# Reshaping a nanobody against a YtkA-like domain

The target was a YtkA-like domain-containing protein from Actinomycetes.

Target sequence: MKVAGTRYTVTVLPADPVEVWVTSGRVEAVTLAAVMPSMGHARPPVGTVQADVGRFVAEEDMFAMDGVWELSITLSGAQGREVITFSAVIST

Starting nanobody, numbered sequentially along the chain: QVQLVESGGGSVQAGGSLRLSCAASGRTSSIPTMAWFRQAPGKERENVAVILLKSGYTYYAESVKGRFTISRDNAKNTVYLQMNSLKPEDTAVYYCAAFQRSNGNITKASTYDYWGQGTQVTVSS

Structure prediction before any mutation:
């Protein structure tokens, strides 16, 4: 799933473990957040580890149930900080 | 604050198998990542396999993919490396490692805060 902000472009695998692959820009840190709009509950943010240059993997599972989630990706790097937000349907 | 102890090393003929264990003790509750590294004489320490302890996500170096399996037993604070189809080029001292930081590169030795003493694996032809 491709998503783009003004500074960074990423491919997101929106299934546990969530992966973020940076395709444009140099990123040093990625933090993930998710909320189910139908439940109105935000979960605590999830950190990532870097499995390869520009490939970030969530440190823990993010999706407690199937449904529509709003994901927020916070990217920090050489081009500054950006948050990219999008919706995904999660089926486990 | 975290101690890691490897075991299970030894000598084996090419094509054989070994299982390494790494027992963690101390302040282990916040460790998100554990890994195996290896170092052959005259070479830099290189990543072999990584496991994220909360999710079970695994990563393997290309040279061992399909032959080695990393696994965990969180109840025992222990990580394993099953090594099958061993080759002479797998001969090295194998180290268990752990780190607590977010955003660290899991394949770089400099990311890891805690290290075991190492266990020798020797594969003869």
């Amino acid at each position: 799933m491709k998503v783009a902000g003004t500074r960074y472009t990423v491919t997101v695998l929106p299934a546990d473990p969530v992966e973020v692959w940076v395709t444009s820009g140099r990123v040093e840190a990625v933090t993930l957040a998710a909320v189910m709009p139908s439940m109105g509950h935000a979960r605590p943010p999830v950190g990532t580890v870097q499995a390869d240059v520009g490939r970030f993997v969530a440190e823990e599972d993010m999706f407690a149930m199937d449904g529509v989630w709003e994901l927020s990706i916070t990217l920090s790097g050489a081009q500054g900080r950006e948050v990219i937000t999008f919706s995904a349907v999660i089926s486990t | 604050q975290v101690q890691l102890v490897e075991s299970g090393g030894g000598s084996v003929q090419a094509g054989g198998s070994l299982r390494l264990s790494c027992a963690a003790s101390g302040r282990t509750s916040s460790i998100p990542t554990m890994a195996w590294f290896r170092q052959a004489p005259g070479k830099e320490r290189e990543n072999v396999a990584v496991i994220l302890l909360k999710s079970g996500y695994t990563y393997y170096a290309e040279s061992v993919k399909g032959r080695f399996t990393i696994s965990r037993d969180n109840a025992k604070n222990t990580v394993y490396l099953q090594m099958n189809s061993l080759k002479p080029e797998d001969t090295a001292v194998y180290y268990c490692a752990a780190f607590q930081r977010s955003n660290g590169n899991i394949t770089k030795a400099s990311t890891y805060d805690y290290w075991g003493q190492g266990t020798q694996v020797t594969v003869s032809s």

All structures and binding outcomes described here were predicted by a model, and none was measured.

## The acidic loop and its surroundings

Round 1 changed the binder's K to A at position 54 and S to A at position 102, and was computed to be strongly unfavorable. In the starting design, which was the first parent sequence, K54 in CDR2 formed a salt bridge with target E60, and S102 in CDR3 hydrogen-bonded to target E59. Alanine can do neither, and the variant could not be placed reliably on the target. Either loss may have been responsible.

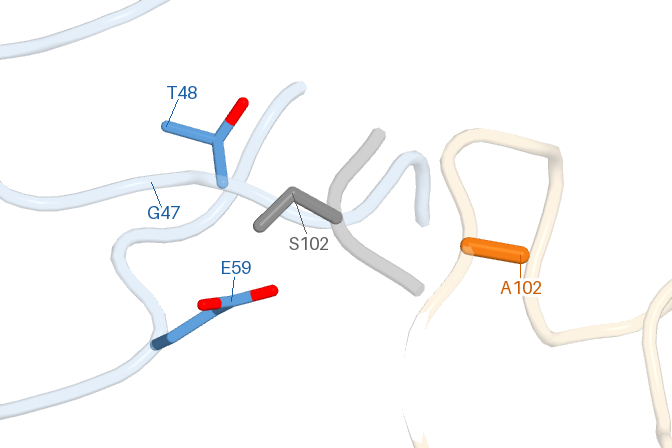
S to A at position 102, overlaid on the parent's pose, with the old side chain gray, the new one orange and target G47, T48 and E59 blue. Only one of the repeated predictions is pictured each time, with dashes for its possible hydrogen bonds; the discussion ignores those that don't recur across predictions.

Round 2 combined T to M at position 33 with N to S at position 105, a pair expected to reduce affinity sharply. Binder T33 in CDR1 had only grazed target V49, and binder N105 in CDR3 had only grazed target Q50. No dependable binding arrangement emerged, which such light contacts did not explain.

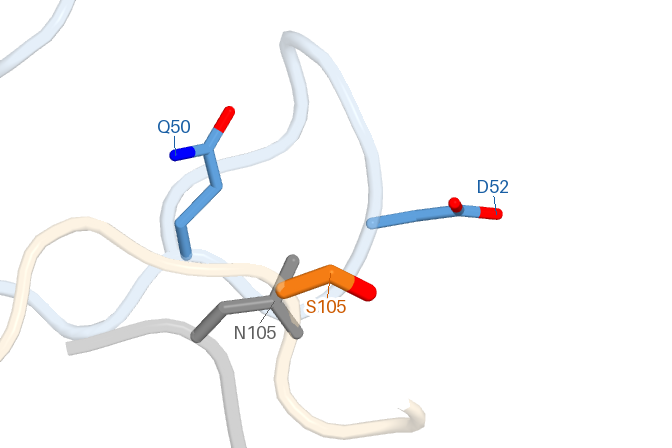
N to S at position 105, with target Q50 and D52.

In round 3, S to K at position 55 was computed to be highly unfavorable. This CDR2 serine sat at the fringe of target E59, E60 and D61. Lysine might seem a natural partner for those acids, yet the modelled complex became uncertain. Perhaps the site suited a small side chain more than a complementary charge.

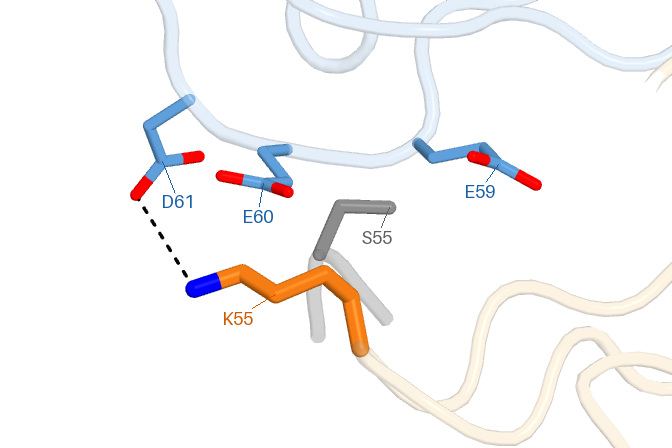
S to K at position 55, beside target E59, E60 and D61.

## The strand from T48 to A51

Round 4 made two changes, P to K at position 32 and N to Q at position 103, and was expected to leave affinity about the same. In CDR1, the lysine turned a faint contact with target E59 into a salt bridge. In CDR3, the glutamine preserved asparagine's contact with target A29, its hydrogen bond to the backbone of target V30 and its backbone pairing with target T48, but lost a further hydrogen bond to T48. A gain and a loss may have cancelled, or neither may have mattered much. The parent sequence was retained.

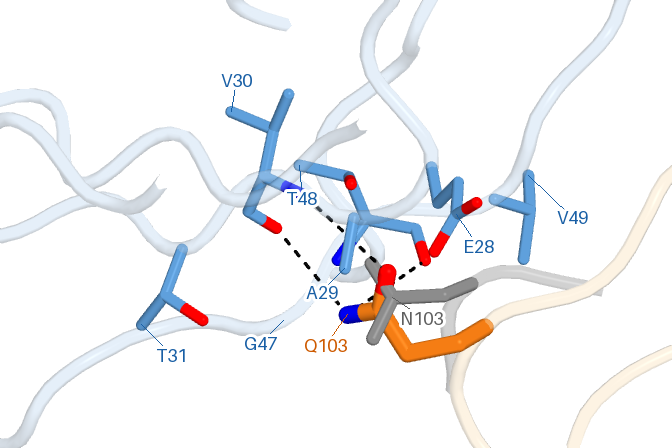
N to Q at position 103, among target residues including A29, V30 and T48.

Round 5 paired G to Q at position 104 with I to N at position 106, and the result was computed to be very unfavorable. Both original CDR3 residues made backbone-to-backbone hydrogen bonds with target Q50, while the isoleucine rested against target V49 and A51. The variant had no trustworthy placement. A polar asparagine would be a poor match for that nonpolar patch, and replacing glycine may have strained the paired backbone.

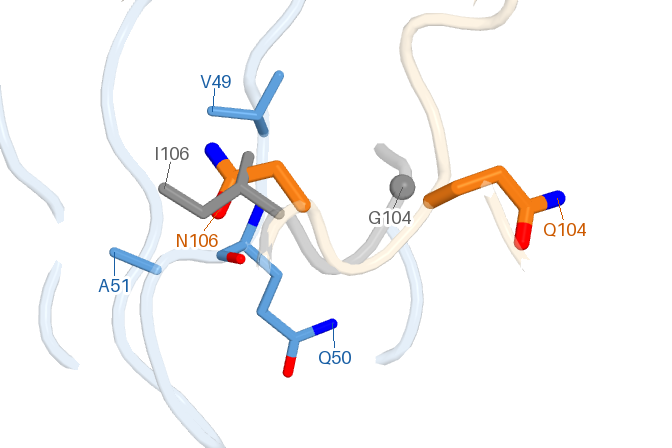
I to N at position 106 and G to Q at position 104, overlaid on the parent's pose with target V49, Q50 and A51.

Round 6 changed L to N at position 52 and S to I at position 102, which was expected to reduce affinity greatly. Binder L52 in CDR2 had covered target V49, and binder S102 had offered a hydrogen bond to target E59. The model found no convincing complex, plausibly because a polar group now faced a hydrophobic partner and a hydrophobic group faced an acid.

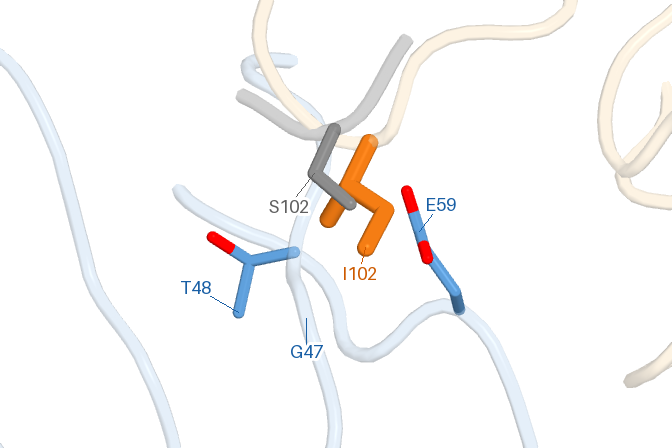
S to I at position 102, superimposed on the parent's pose near target G47, T48 and E59.

## The surface around P17 and V57

Round 7 introduced Y to T at position 57 and F to L at position 99, and was computed to be favorable. Binder Y57 in CDR2 had lain against target P17 and V57 and hydrogen-bonded to target R55, whereas threonine only brushed P17. In CDR3, leucine likewise made lighter contact with target V49 than phenylalanine had.

New contacts appeared elsewhere: binder P32 settled against target E59, binder Y59 met target A51, and binder N103 gained a backbone hydrogen bond to target Q50. The smaller side chains may have let the nanobody seat itself better, although their contributions could not be separated. Both entered the parent sequence.

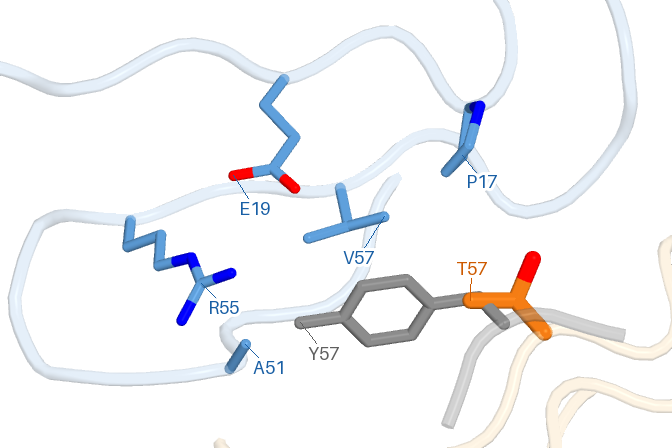
Y to T at position 57, with target P17, E19, A51, R55 and V57.

In round 8, T to F at position 57 and G to V at position 104 were together expected to reduce affinity substantially. Phenylalanine restored the contacts with target P17 and V57, and valine kept the backbone bond to target Q50, but the contacts gained in round 7 disappeared. The returning ring, the branched valine or both may have undone the improved seating.

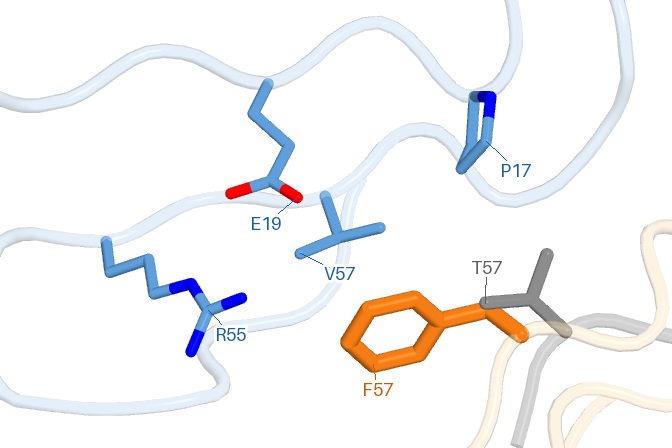
T to F at position 57, facing target P17, E19, R55 and V57.

## Binder positions 103 and 104

Round 9 changed only N to R at position 103 and was computed to be strongly unfavorable. The asparagine had linked two target strands, engaging A29 and V30 on one and T48 and Q50 on the other. With arginine, the binding geometry was left in doubt. Since glutamine had been tolerated in round 4, this site probably suited a neutral amide better than a long, charged side chain.

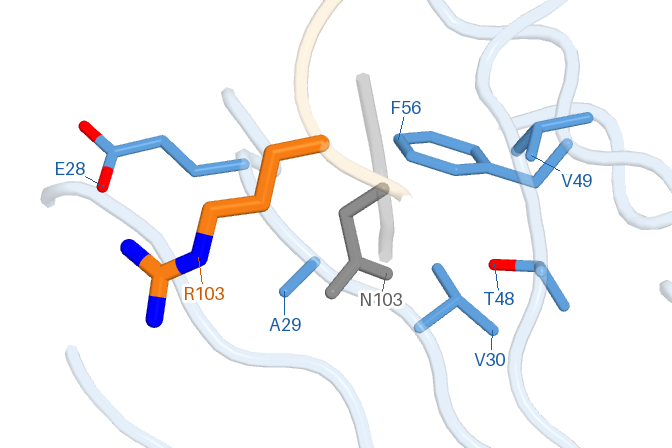
N to R at position 103, with target E28, A29, V30, T48, V49 and F56.

Round 10 brought K to I at position 54 together with G to R at position 104, and was expected to reduce affinity by a wide margin. Isoleucine could not supply the salt bridge to target E60, and arginine added bulk where glycine had paired with target Q50. No reliable complex was obtained, and either change could have been the cause.

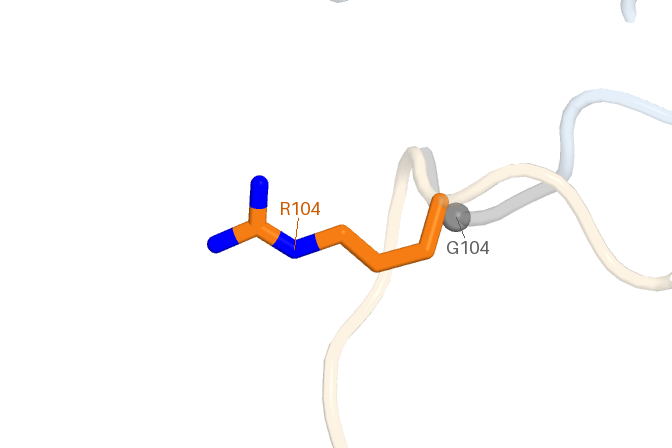
G to R at position 104, with no target residue near enough to be drawn.

Round 11, with Y to V at position 59 and G to P at position 104, was computed to be highly unfavorable. Binder Y59 in CDR2 had leaned on target A51 and V57, which a shorter valine might not reach. Proline restricts the backbone and lacks an amide hydrogen, so it may have disrupted the pairing with target Q50. The variant's placement was too uncertain to check either idea, and the round 7 design remained the parent sequence.

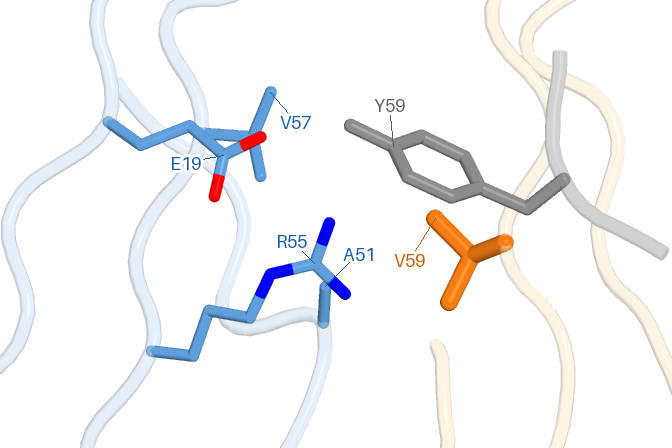
Y to V at position 59, near target E19, A51, R55 and V57.

## CDR1 and the contacts with E59, E60 and Q50

In round 12, P to I at position 32 was expected to enhance affinity. Both residues lay against target E59, and the only contact difference was that binder N103 lost a hydrogen bond to target T48 while keeping its backbone pairing there. The contacts therefore did not explain the gain, though isoleucine may have fitted the glutamate's carbon stem better or freed the CDR1 backbone. The change was carried forward.

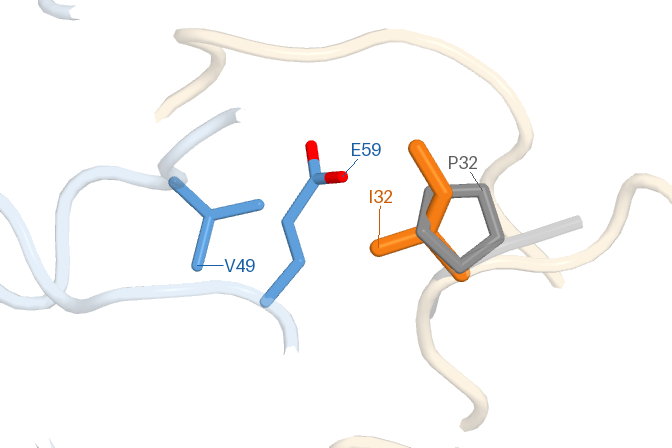
P to I at position 32, beside target V49 and E59.

Round 13 changed T to A at position 33 and N to Q at position 105, a combination computed to be favorable. Alanine gave up threonine's marginal contact with target V49. Where asparagine had skimmed target Q50 through V53, the longer glutamine rested firmly against Q50. Round 2 had moved the opposite way, larger at 33 and shorter at 105, so either size preference could account for both results. This variant became the parent sequence.

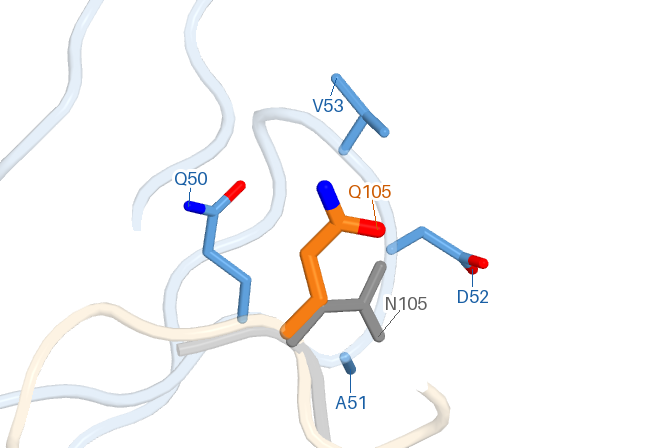
N to Q at position 105, alongside target Q50, A51, D52 and V53.

Round 14 combined I to R at position 32 with K to L at position 54, and was expected to reduce affinity sharply. Arginine kept the contact with target E59 and added a salt bridge, while leucine still touched target E60 but lost lysine's salt bridge. Binder S102 also lost its hydrogen bond to target E59, although binder N103 regained its bond to target T48. A charge pair at E59 apparently did not make up for what was given away.

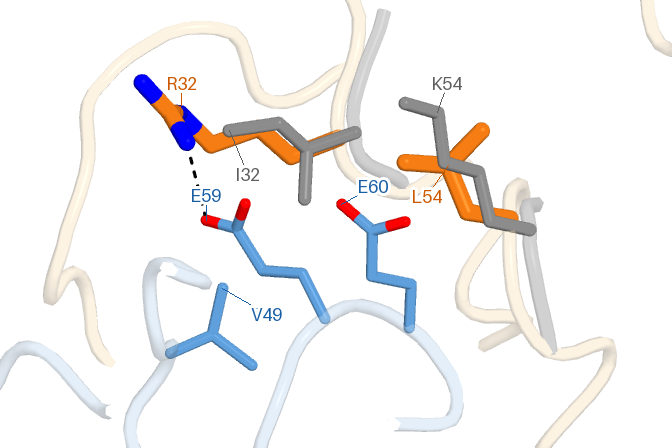
K to L at position 54 and I to R at position 32, with target V49, E59 and E60.

## Along CDR3 and CDR2

In round 15, Q to L at position 100 was computed to be very unfavorable. Neither residue had a lasting contact with the target. Yet binder N103 lost its hold on target A29 and V30 and its backbone pairing with target T48, while binder S102 picked up a hydrogen bond to the T48 backbone. This suggested that the glutamine helped shape CDR3 from outside the interface.

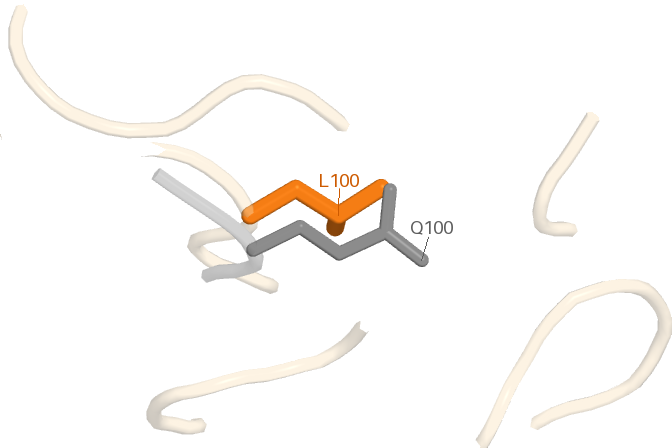
Q to L at position 100, with no target residue close enough to show.

Round 16 changed S to D at position 55 and I to T at position 106, which was expected to reduce affinity greatly. The model could not position this variant with confidence. Aspartate may have been repelled by target E59, E60 and D61 or, like lysine earlier, simply fitted less well than serine. Threonine also offered less hydrophobic surface than isoleucine to target V49 and A51. Neither change was kept.

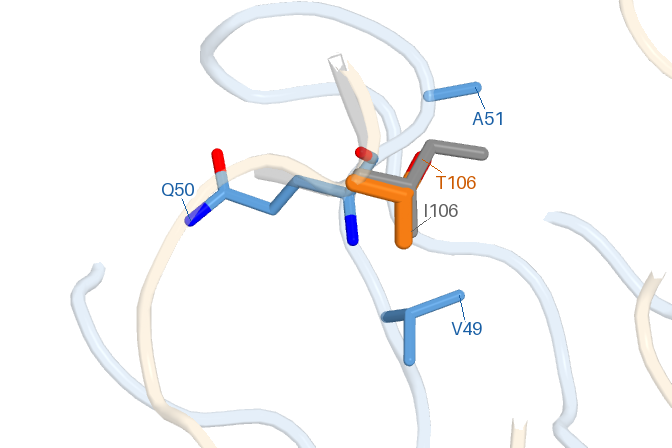
I to T at position 106, overlaid on the parent's pose with target V49, Q50 and A51.

## The whole interface

The best design was the parent sequence established in round 13, computed to be far more favorable than the start and modelled with a confident interface. It carried P to I at position 32, T to A at position 33, Y to T at position 57, F to L at position 99 and N to Q at position 105.

Final sequence: QVQLVESGGGSVQAGGSLRLSCAASGRTSSIIAMAWFRQAPGKERENVAVILLKSGTTYYAESVKGRFTISRDNAKNTVYLQMNSLKPEDTAVYYCAALQRSNGQITKASTYDYWGQGTQVTVSS

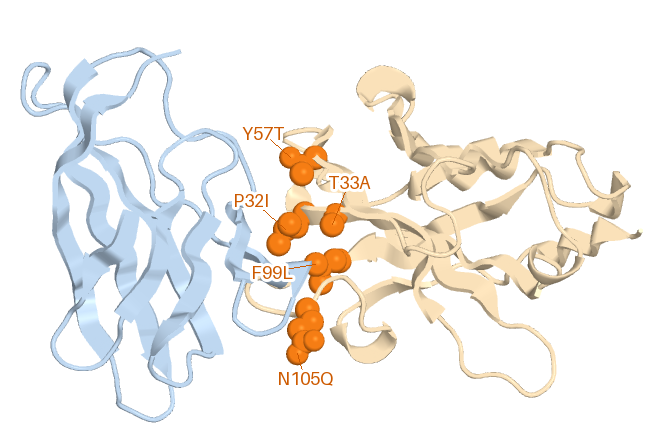
The final complex, with the target pale blue, the binder pale orange and the side chains that differ from the start as orange spheres.

The predictions favored a binder whose CDR3 paired its backbone with target T48 and Q50. That meant a neutral amide at binder position 103, reaching target A29 and V30, and glycine at 104, although glycine was only ever replaced alongside another change. Hydrophobic L52 and I106 and aromatic Y59 on the binder covered target V49 and A51, with binder Q105 against target Q50. At the acidic loop, the preferred binder residues were lysine at 54 for target E60, and serine at 102 and isoleucine at 32 for target E59. Smaller residues at binder positions 33, 57 and 99 were favored within paired changes.

The predictions argued against a charge at binder position 55, arginine at 103 and leucine in place of Q100. On the evidence of paired changes, they also disfavored polar residues at 52 or 106, nonpolar residues at 54 or 102, and larger residues at 104. Added salt bridges or aromatic contacts were no guarantee of better predicted affinity when other parts of the interface gave way.